The target is a GIY-YIG domain-containing protein from Planctomycetota.

Target sequence: MSRISTVKFTGKSGVAYPFDVYPYDMFWDEGMAGVYFVSNRHKAKTKKFTHQSLLIGETGDMQREFREHPKSGELTKLKANMICVCRKNSPEQRKKIAEDLIAAYEPPCN

Starting minibinder sequence: VKARLNPKLSLAEQEAEASRQVELWQRKAEEAEERGASDEVQDALDDILYQYFFLRLRARHRMRYGVGTPADRRMEAFA

Computed backbone of the complex, before any changes:
């Protein structure tokens, strides 16, 4: 399985976190833990790709989290096309990273 | 370091071995956090763990949908 690209998202703390970029309809296995950043990835006026944040959270199980695509109707309306993942097994670290990014981005579907 | 499975394994054997590796590396990641290992060490372990999760996912998907099918090719398009 190969990611489309990598990107760093900076939290309110100023820490930049590395994320792997996957298509929104990516397959996940049970028990895969991580921090997720659902986005609309598009070319900005500068001709560089940008990620509009739509939903940010953490999970101990990516398959269960996205099996039914929670909020998928609203995410589709807002043109979600990527699930970006920060690989992090630790529950405490996942929660801290997710909270830091939510504070910075204030995603509309949270 | 890149996670690898024995290429001679059947799909069922690949799934079983990847499952065993997921359990092993999950424990290693948990133990490293408990002992206060550096962020660099924990990130390296999480990376290896994720590689085995994707190997297990690929084996499970192929067992369910078959090798060389449209579903298999859709999953491989991200490889």
């Amino acid at each position: 399985m190969s990611r489309i690209s990598t990107v760093k998202f900076t939290g309110k703390s100023g820490v930049a976190y590395p994320f792997d970029v996957y298509p929104y309809d990516m397959f996940w296995d049970e028990g895969m833990a991580g921090v997720y950043f659902v986005s609309n990835r598009h070319k900005a006026k500068t001709k560089k790709f940008t990620h509009q944040s739509l939903l940010i959270g953490e999970t101990g199980d990516m398959q269960r989290e996205f099996r039914e695509h929670p909020k998928s109707g609203e995410l589709t309306k807002l043109k979600a096309n990527m699930i970006c993942v920060c690989r992090k097994n630790s529950p405490e670290q996942r929660k801290k990273i997710a909270e830091d990014l939510i504070a910075a981005y204030e995603p509309p579907c949270n | 370091v890149k996670a690898r499975l024995n290429p001679k394994l059947s799909l069922a054997e690949q799934e079983a071995e990847a499952s065993r590796q997921v359990e092993l590396w999950q424990r290693k990641a948990e133990e490293a956090e408990e002992r206060g290992a550096s962020d660099e060490v924990q990130d390296a372990l999480d990376d290896i763990l994720y590689q085995y999760f994707f190997l297990r996912l690929r084996a499970r998907h192929r067992m369910r949908y078959g090798v060389g099918t449209p579903a298999d090719r859709r999953m491989e398009a991200f490889a």

All structures and changes in binding described here come from computation, and none has been checked by experiment.

Design 1 introduces F78Y into the starting binder, the initial reference. F78, in helix 3, lies against target P23 and M26 and forms a backbone hydrogen bond with target S2. The substitution is predicted to be harmless, with no gain. Y78 adds a backbone bond to target R3 but leaves M26, and binder A79 loses its bond to S2, so the changes may offset one another.

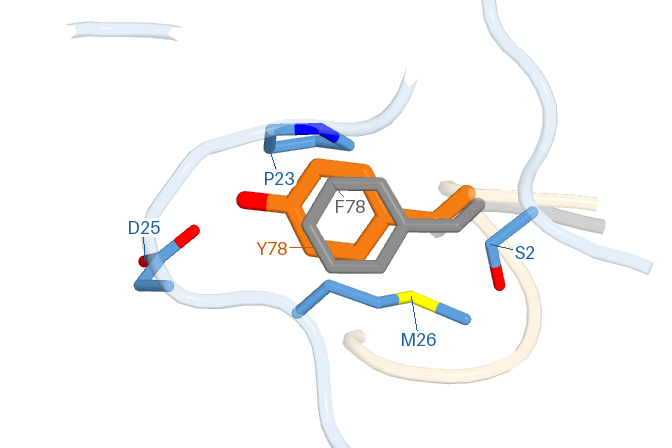
F78Y is shown near target S2, P23, D25 and M26, with the old side chain gray, the new one orange and target residues blue. Only one of the repeated predictions is pictured each time, with dashes for its possible hydrogen bonds; some don't hold up in repeat predictions, and the text doesn't count them.

Design 2 carries Q42Y in helix 2, where the glutamine hydrogen-bonds to target Q93. Predicted affinity falls sharply. The complex cannot be modelled reliably, so the new contacts are unknown. A bulky, rigid ring may be a poor replacement for a flexible amide at this polar site.

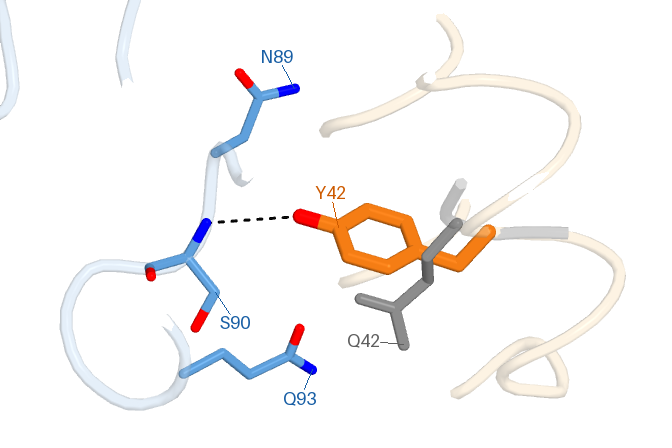
Q42Y is shown with target N89, S90 and Q93.

In design 3, E76S replaces a helix 3 glutamate that has no consistent contact with the target. The result is a large predicted loss, with no dependable binding mode. The contacts do not explain it, although serine may support the helix less well.

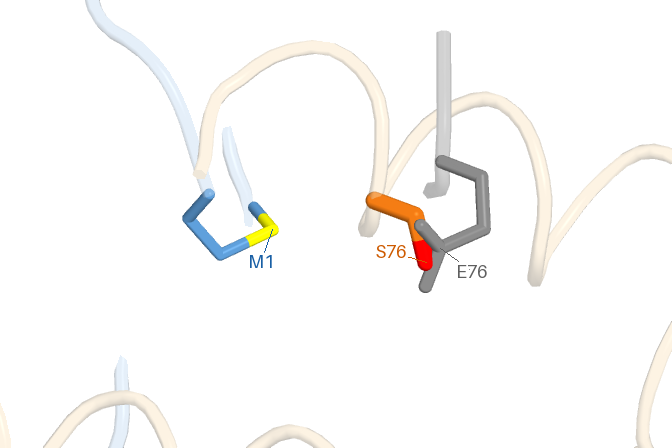
E76S is overlaid on the reference pose near target M1.

Design 4 combines R74Q+F78L+A79V at the binder's C-terminal end. R74 forms a salt bridge with target D25, F78 touches target P23 and M26, and both F78 and A79 bond to S2 through their backbones. The set is predicted to be tolerated, and the reference stands. Q74 rests on target F27, L78 covers P23, M26 and F27, and V79 only grazes M1 and S2. Added packing may compensate for the lost polar contacts.

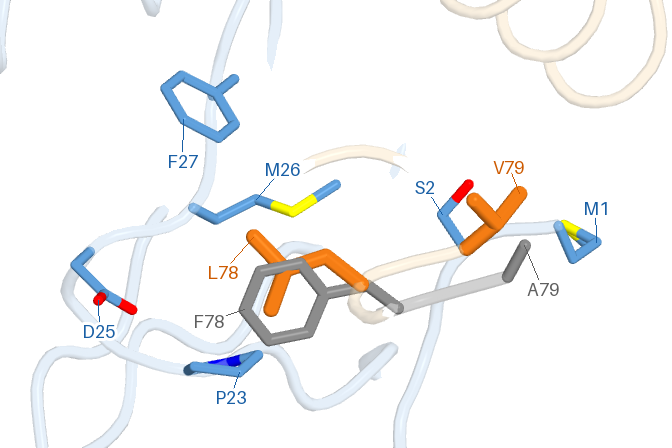
F78L and A79V are shown with target M1, S2, P23, D25, M26 and F27.

Design 5 tests E33F+D43I+R74N+F78Y. E33, in helix 1, hydrogen-bonds to target S90 and lies near the like-charged target E92. Binder D43 and R74 pair with target K88 and D25, and F78 contacts S2, P23 and M26. The combination is computed to be strongly unfavorable, and the binder's placement is uncertain. Because positions 74 and 78 have already accepted changes, the loss of polar groups at 33 and 43 is a plausible but unproven cause.

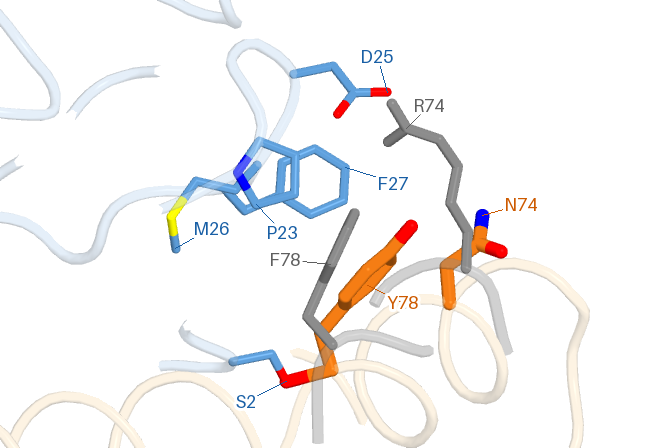
F78Y and R74N are shown with target S2, P23, D25, M26 and F27.

Design 6 alters helix 2 with Q42H+D47W+R60V. Q42 bonds to target Q93, D47 forms a salt bridge with target R87, and R60 pairs with target D29 and E30. These substitutions are predicted to be highly damaging, and no reliable complex emerges. Neutral side chains cannot keep the salt bridges at 47 and 60, which may account for the loss.

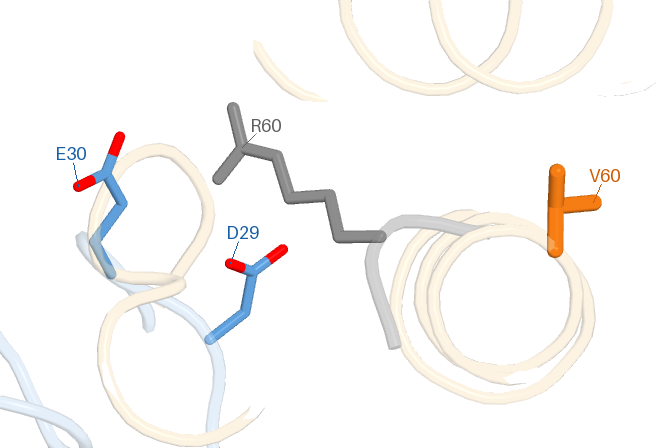
R60V is overlaid on the reference pose beside target D29 and E30.

Design 7 makes A79V alone, at the terminal residue whose backbone bonds to target S2. Predicted affinity is essentially unchanged. V79 gives up that bond and merely brushes target R3, suggesting that the terminus contributes little.

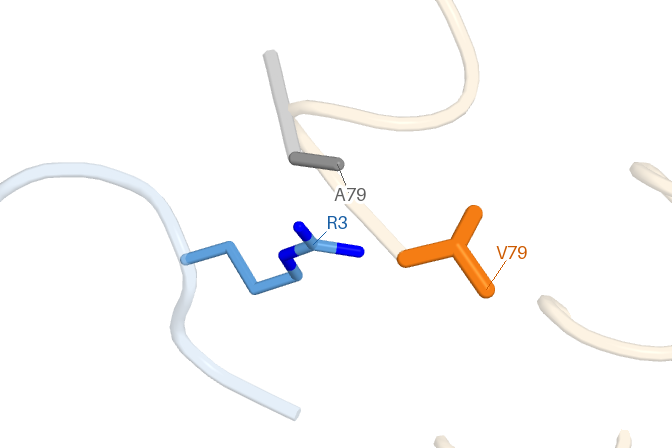
A79V is shown near target R3, with the earlier binder overlaid on the new pose.

Design 8 contains D46A+L57Y+R60E+F78L. In helix 2, D46 bonds to the backbone of target N89, L57 lies against target F27, W28 and D29, and R60 pairs with D29 and E30. F78 sits on target P23 and M26. A steep predicted loss follows, without a well-defined pose. E60 would face two acidic target residues and probably repel them, although the changes at 46 and 57 could also contribute.

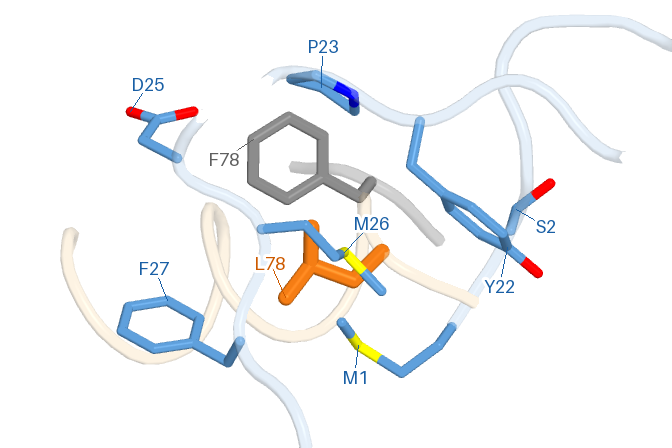
F78L is overlaid on the reference pose among target residues including Y22, P23, M26 and F27.

Design 9 introduces D47E+L57A+R60Q. D47 pairs with target R87, L57 contacts the target's F27 to D29 stretch, and R60 pairs with target D29 and E30. The set is predicted to be very harmful, and its interface cannot be resolved. Alanine would remove much of the leucine's nonpolar surface, and glutamine lacks arginine's charge. Every design that replaces R60 has fared poorly, but each also changes other residues.

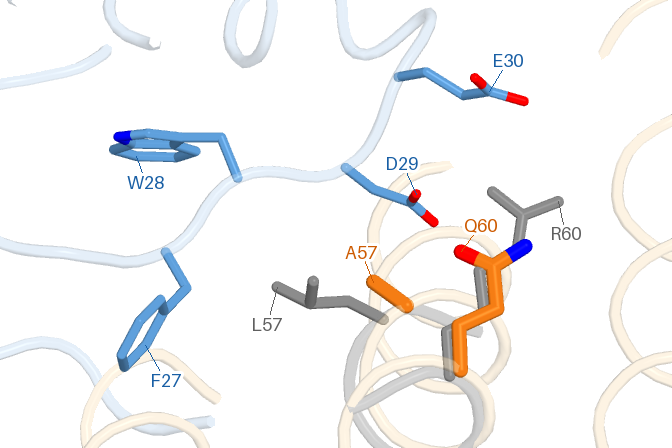
L57A and R60Q are overlaid on the reference pose with target F27, W28, D29 and E30.

Design 10 combines D39L+V67F+A71V+F78Y. D39 in helix 2, V67 in a loop and A71 in helix 3 make no lasting target contact, while F78 touches target S2, P23 and M26. Predicted affinity rises, and this design becomes the reference. V71 now reaches target F27, and Y78 lies along target M1 to R3, bonding to the backbones of M1 and R3. L39 just grazes target Q93, and F67 still has no steady contact. Wider nonpolar coverage may help, but F78Y was neutral alone and no single substitution can be credited.

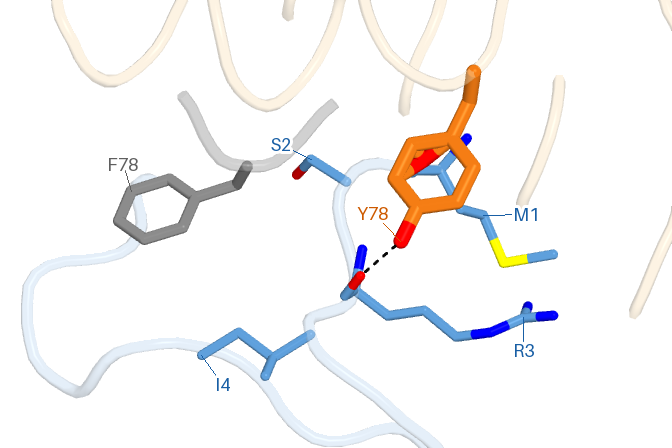
F78Y is shown with target M1, S2, R3 and I4, with the earlier binder overlaid on the new pose.

Design 11 adds E23A+E33D+R74M. E23, in helix 1, has no stable target contact. E33 bonds to target S90 near the acidic E92, and R74 pairs with target D25. The combination is predicted to be advantageous and is carried forward as the reference. D33 keeps the S90 bond without the close approach to E92, and M74 spreads over target P23, D25, M26 and F27. Binder D46 and D47 gain salt bridges to target K88 and R3, while Y78 exchanges target M1 for Y22. Reduced repulsion and better hydrophobic packing are both plausible explanations.

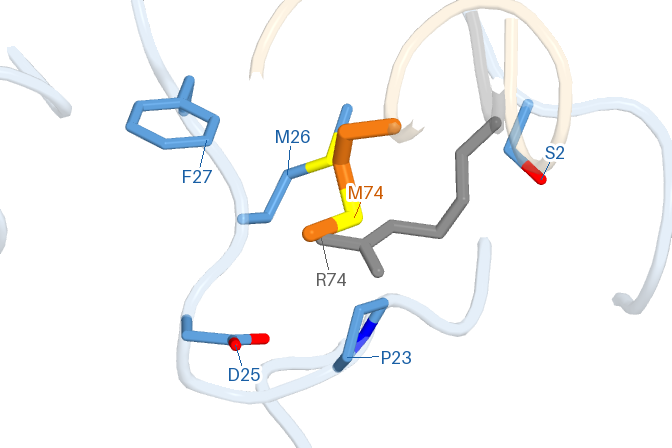
R74M is shown with target S2, P23, D25, M26 and F27.

Design 12 applies Q26E+D33E+L39D+Y78F, which includes three reversions. Q26, in helix 1, bonds to target N89, and D33 bonds to target S90. L39 lightly touches target K88 and Q93, and Y78 rests on target I4, Y22, P23 and M26. Predicted affinity falls markedly, and no trustworthy pose is obtained. The added negative charge may be poorly accepted, and E33 could again approach target E92, but these effects cannot be separated.

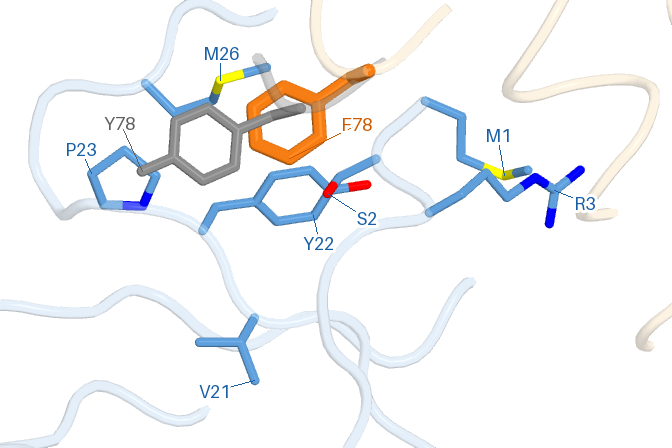
Y78F is overlaid on the reference pose among target residues including V21, Y22, P23 and M26.

Design 13 makes F54R in helix 2, where the phenylalanine nestles among target M1, Y22, M26, W28 and M32. The substitution is computed to be highly unfavorable. The binder shifts, and R54 pairs with target D20 while lying near the positive R3 and R87. Binder D46 and D47 lose their packing against R87, and D46 loses its bridge to target K88. One new salt bridge apparently cannot make up for nearby repulsion and the removal of a ring from a hydrophobic patch.

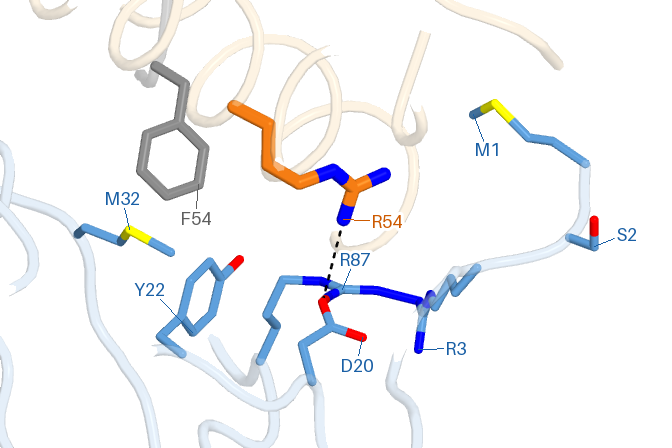
F54R is shown with target residues including R3, D20, Y22, M32 and R87.

Design 14 tests Y50M+A77R+A79V. Y50, in helix 2, contacts target M32, A33, V85 and R87 and hydrogen-bonds to the A33 backbone. Binder A77 has no regular target contact, and A79 touches target M1. The outcome is a large predicted loss, with the binding mode undetermined. Methionine lacks both the ring and the hydroxyl of tyrosine, making Y50M a likely cause, though A77R cannot be excluded.

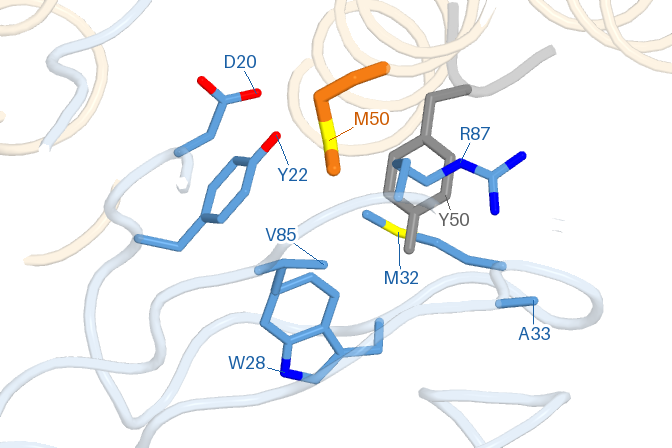
Y50M is shown with target residues including M32, A33, V85 and R87.

Design 15 introduces K2R in the binder's N-terminal loop, where the lysine does not engage the target. It is predicted to be neutral and is not retained. R2 also stays clear of the interface, as suits a neutral outcome. The bridge from binder D46 to target K88 disappears at no apparent cost.

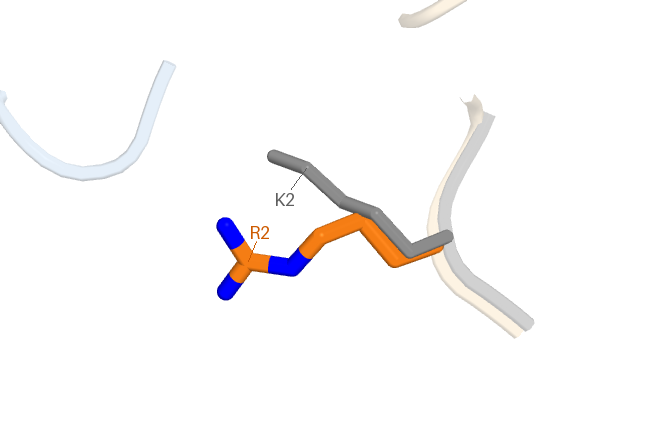
K2R is shown, with no target residue close enough to be drawn.

Design 16 makes Q26K in helix 1, replacing the glutamine that bonds to target N89. The substitution is predicted to be helpful and enters the reference. K26 keeps the N89 bond and adds one to the backbone of target G31, while binder D46 again loses its bridge to target K88. The longer lysine probably allows its amino group to reach both partners.

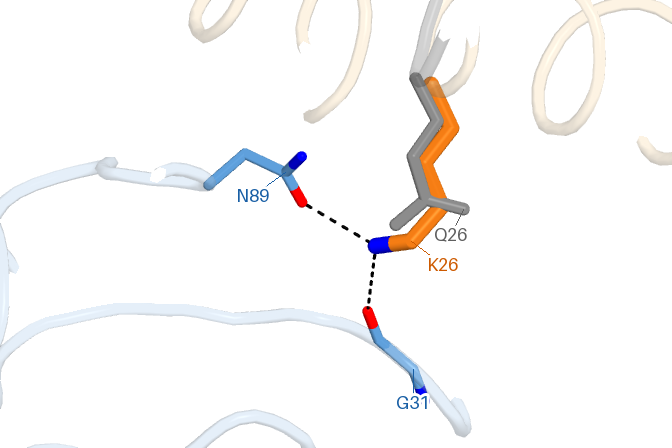
Q26K is shown with target G31 and N89.

Design 16 is the best overall, carrying E23A+Q26K+E33D+D39L+V67F+A71V+R74M+F78Y. Its interface is modelled with confidence, and its predicted affinity is far above that of the starting binder.

Final minibinder sequence: VKARLNPKLSLAEQEAEASRQVALWKRKAEEADERGASLEVQDALDDILYQYFFLRLRARHRMRYGFGTPVDRMMEAYA

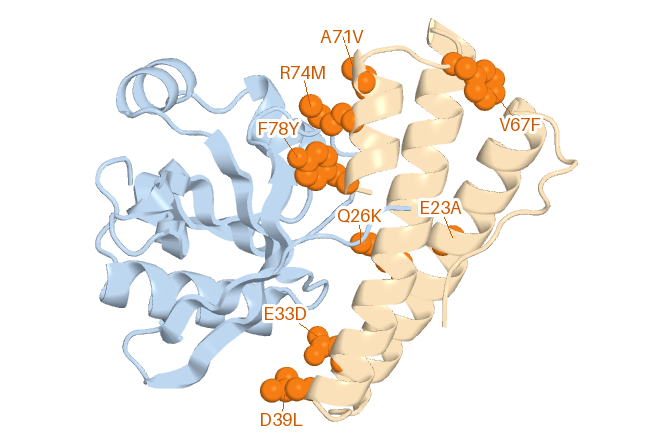
The final complex is shown with the target pale blue, the binder pale orange and the side chains that differ from the start as orange spheres.

The predictions favor a binder whose helix 2 presents aromatic and aliphatic side chains to the target's hydrophobic surface. Binder F54 covers target Y22, M26, W28 and M32, Y50 packs on V85 and bonds to the A33 backbone, and F53 and L57 follow the loop from F27 to M32. Complementary charges flank this core: binder R56 and R60 face target D29 and E30, and binder D43 and D47 face target K88 and R87. Binder Q42 and D46 add hydrogen bonds to target Q93 and N89.

At the edges, the predictions favor lysine at binder position 26 for target G31 and N89. With less certainty, because the substitutions came in groups, they favor a short acid at 33 for target S90, and V71, M74 and Y78 over target Y22, P23, M26 and F27. Binder positions 2 and 79 accept the conservative changes tried.

The clearest changes to avoid are arginine at binder position 54, tyrosine at 42 and serine at 76, even though 76 makes no steady target contact. Grouped substitutions also argue against giving up Y50, L57, R60 or the acids at 43, 46 and 47.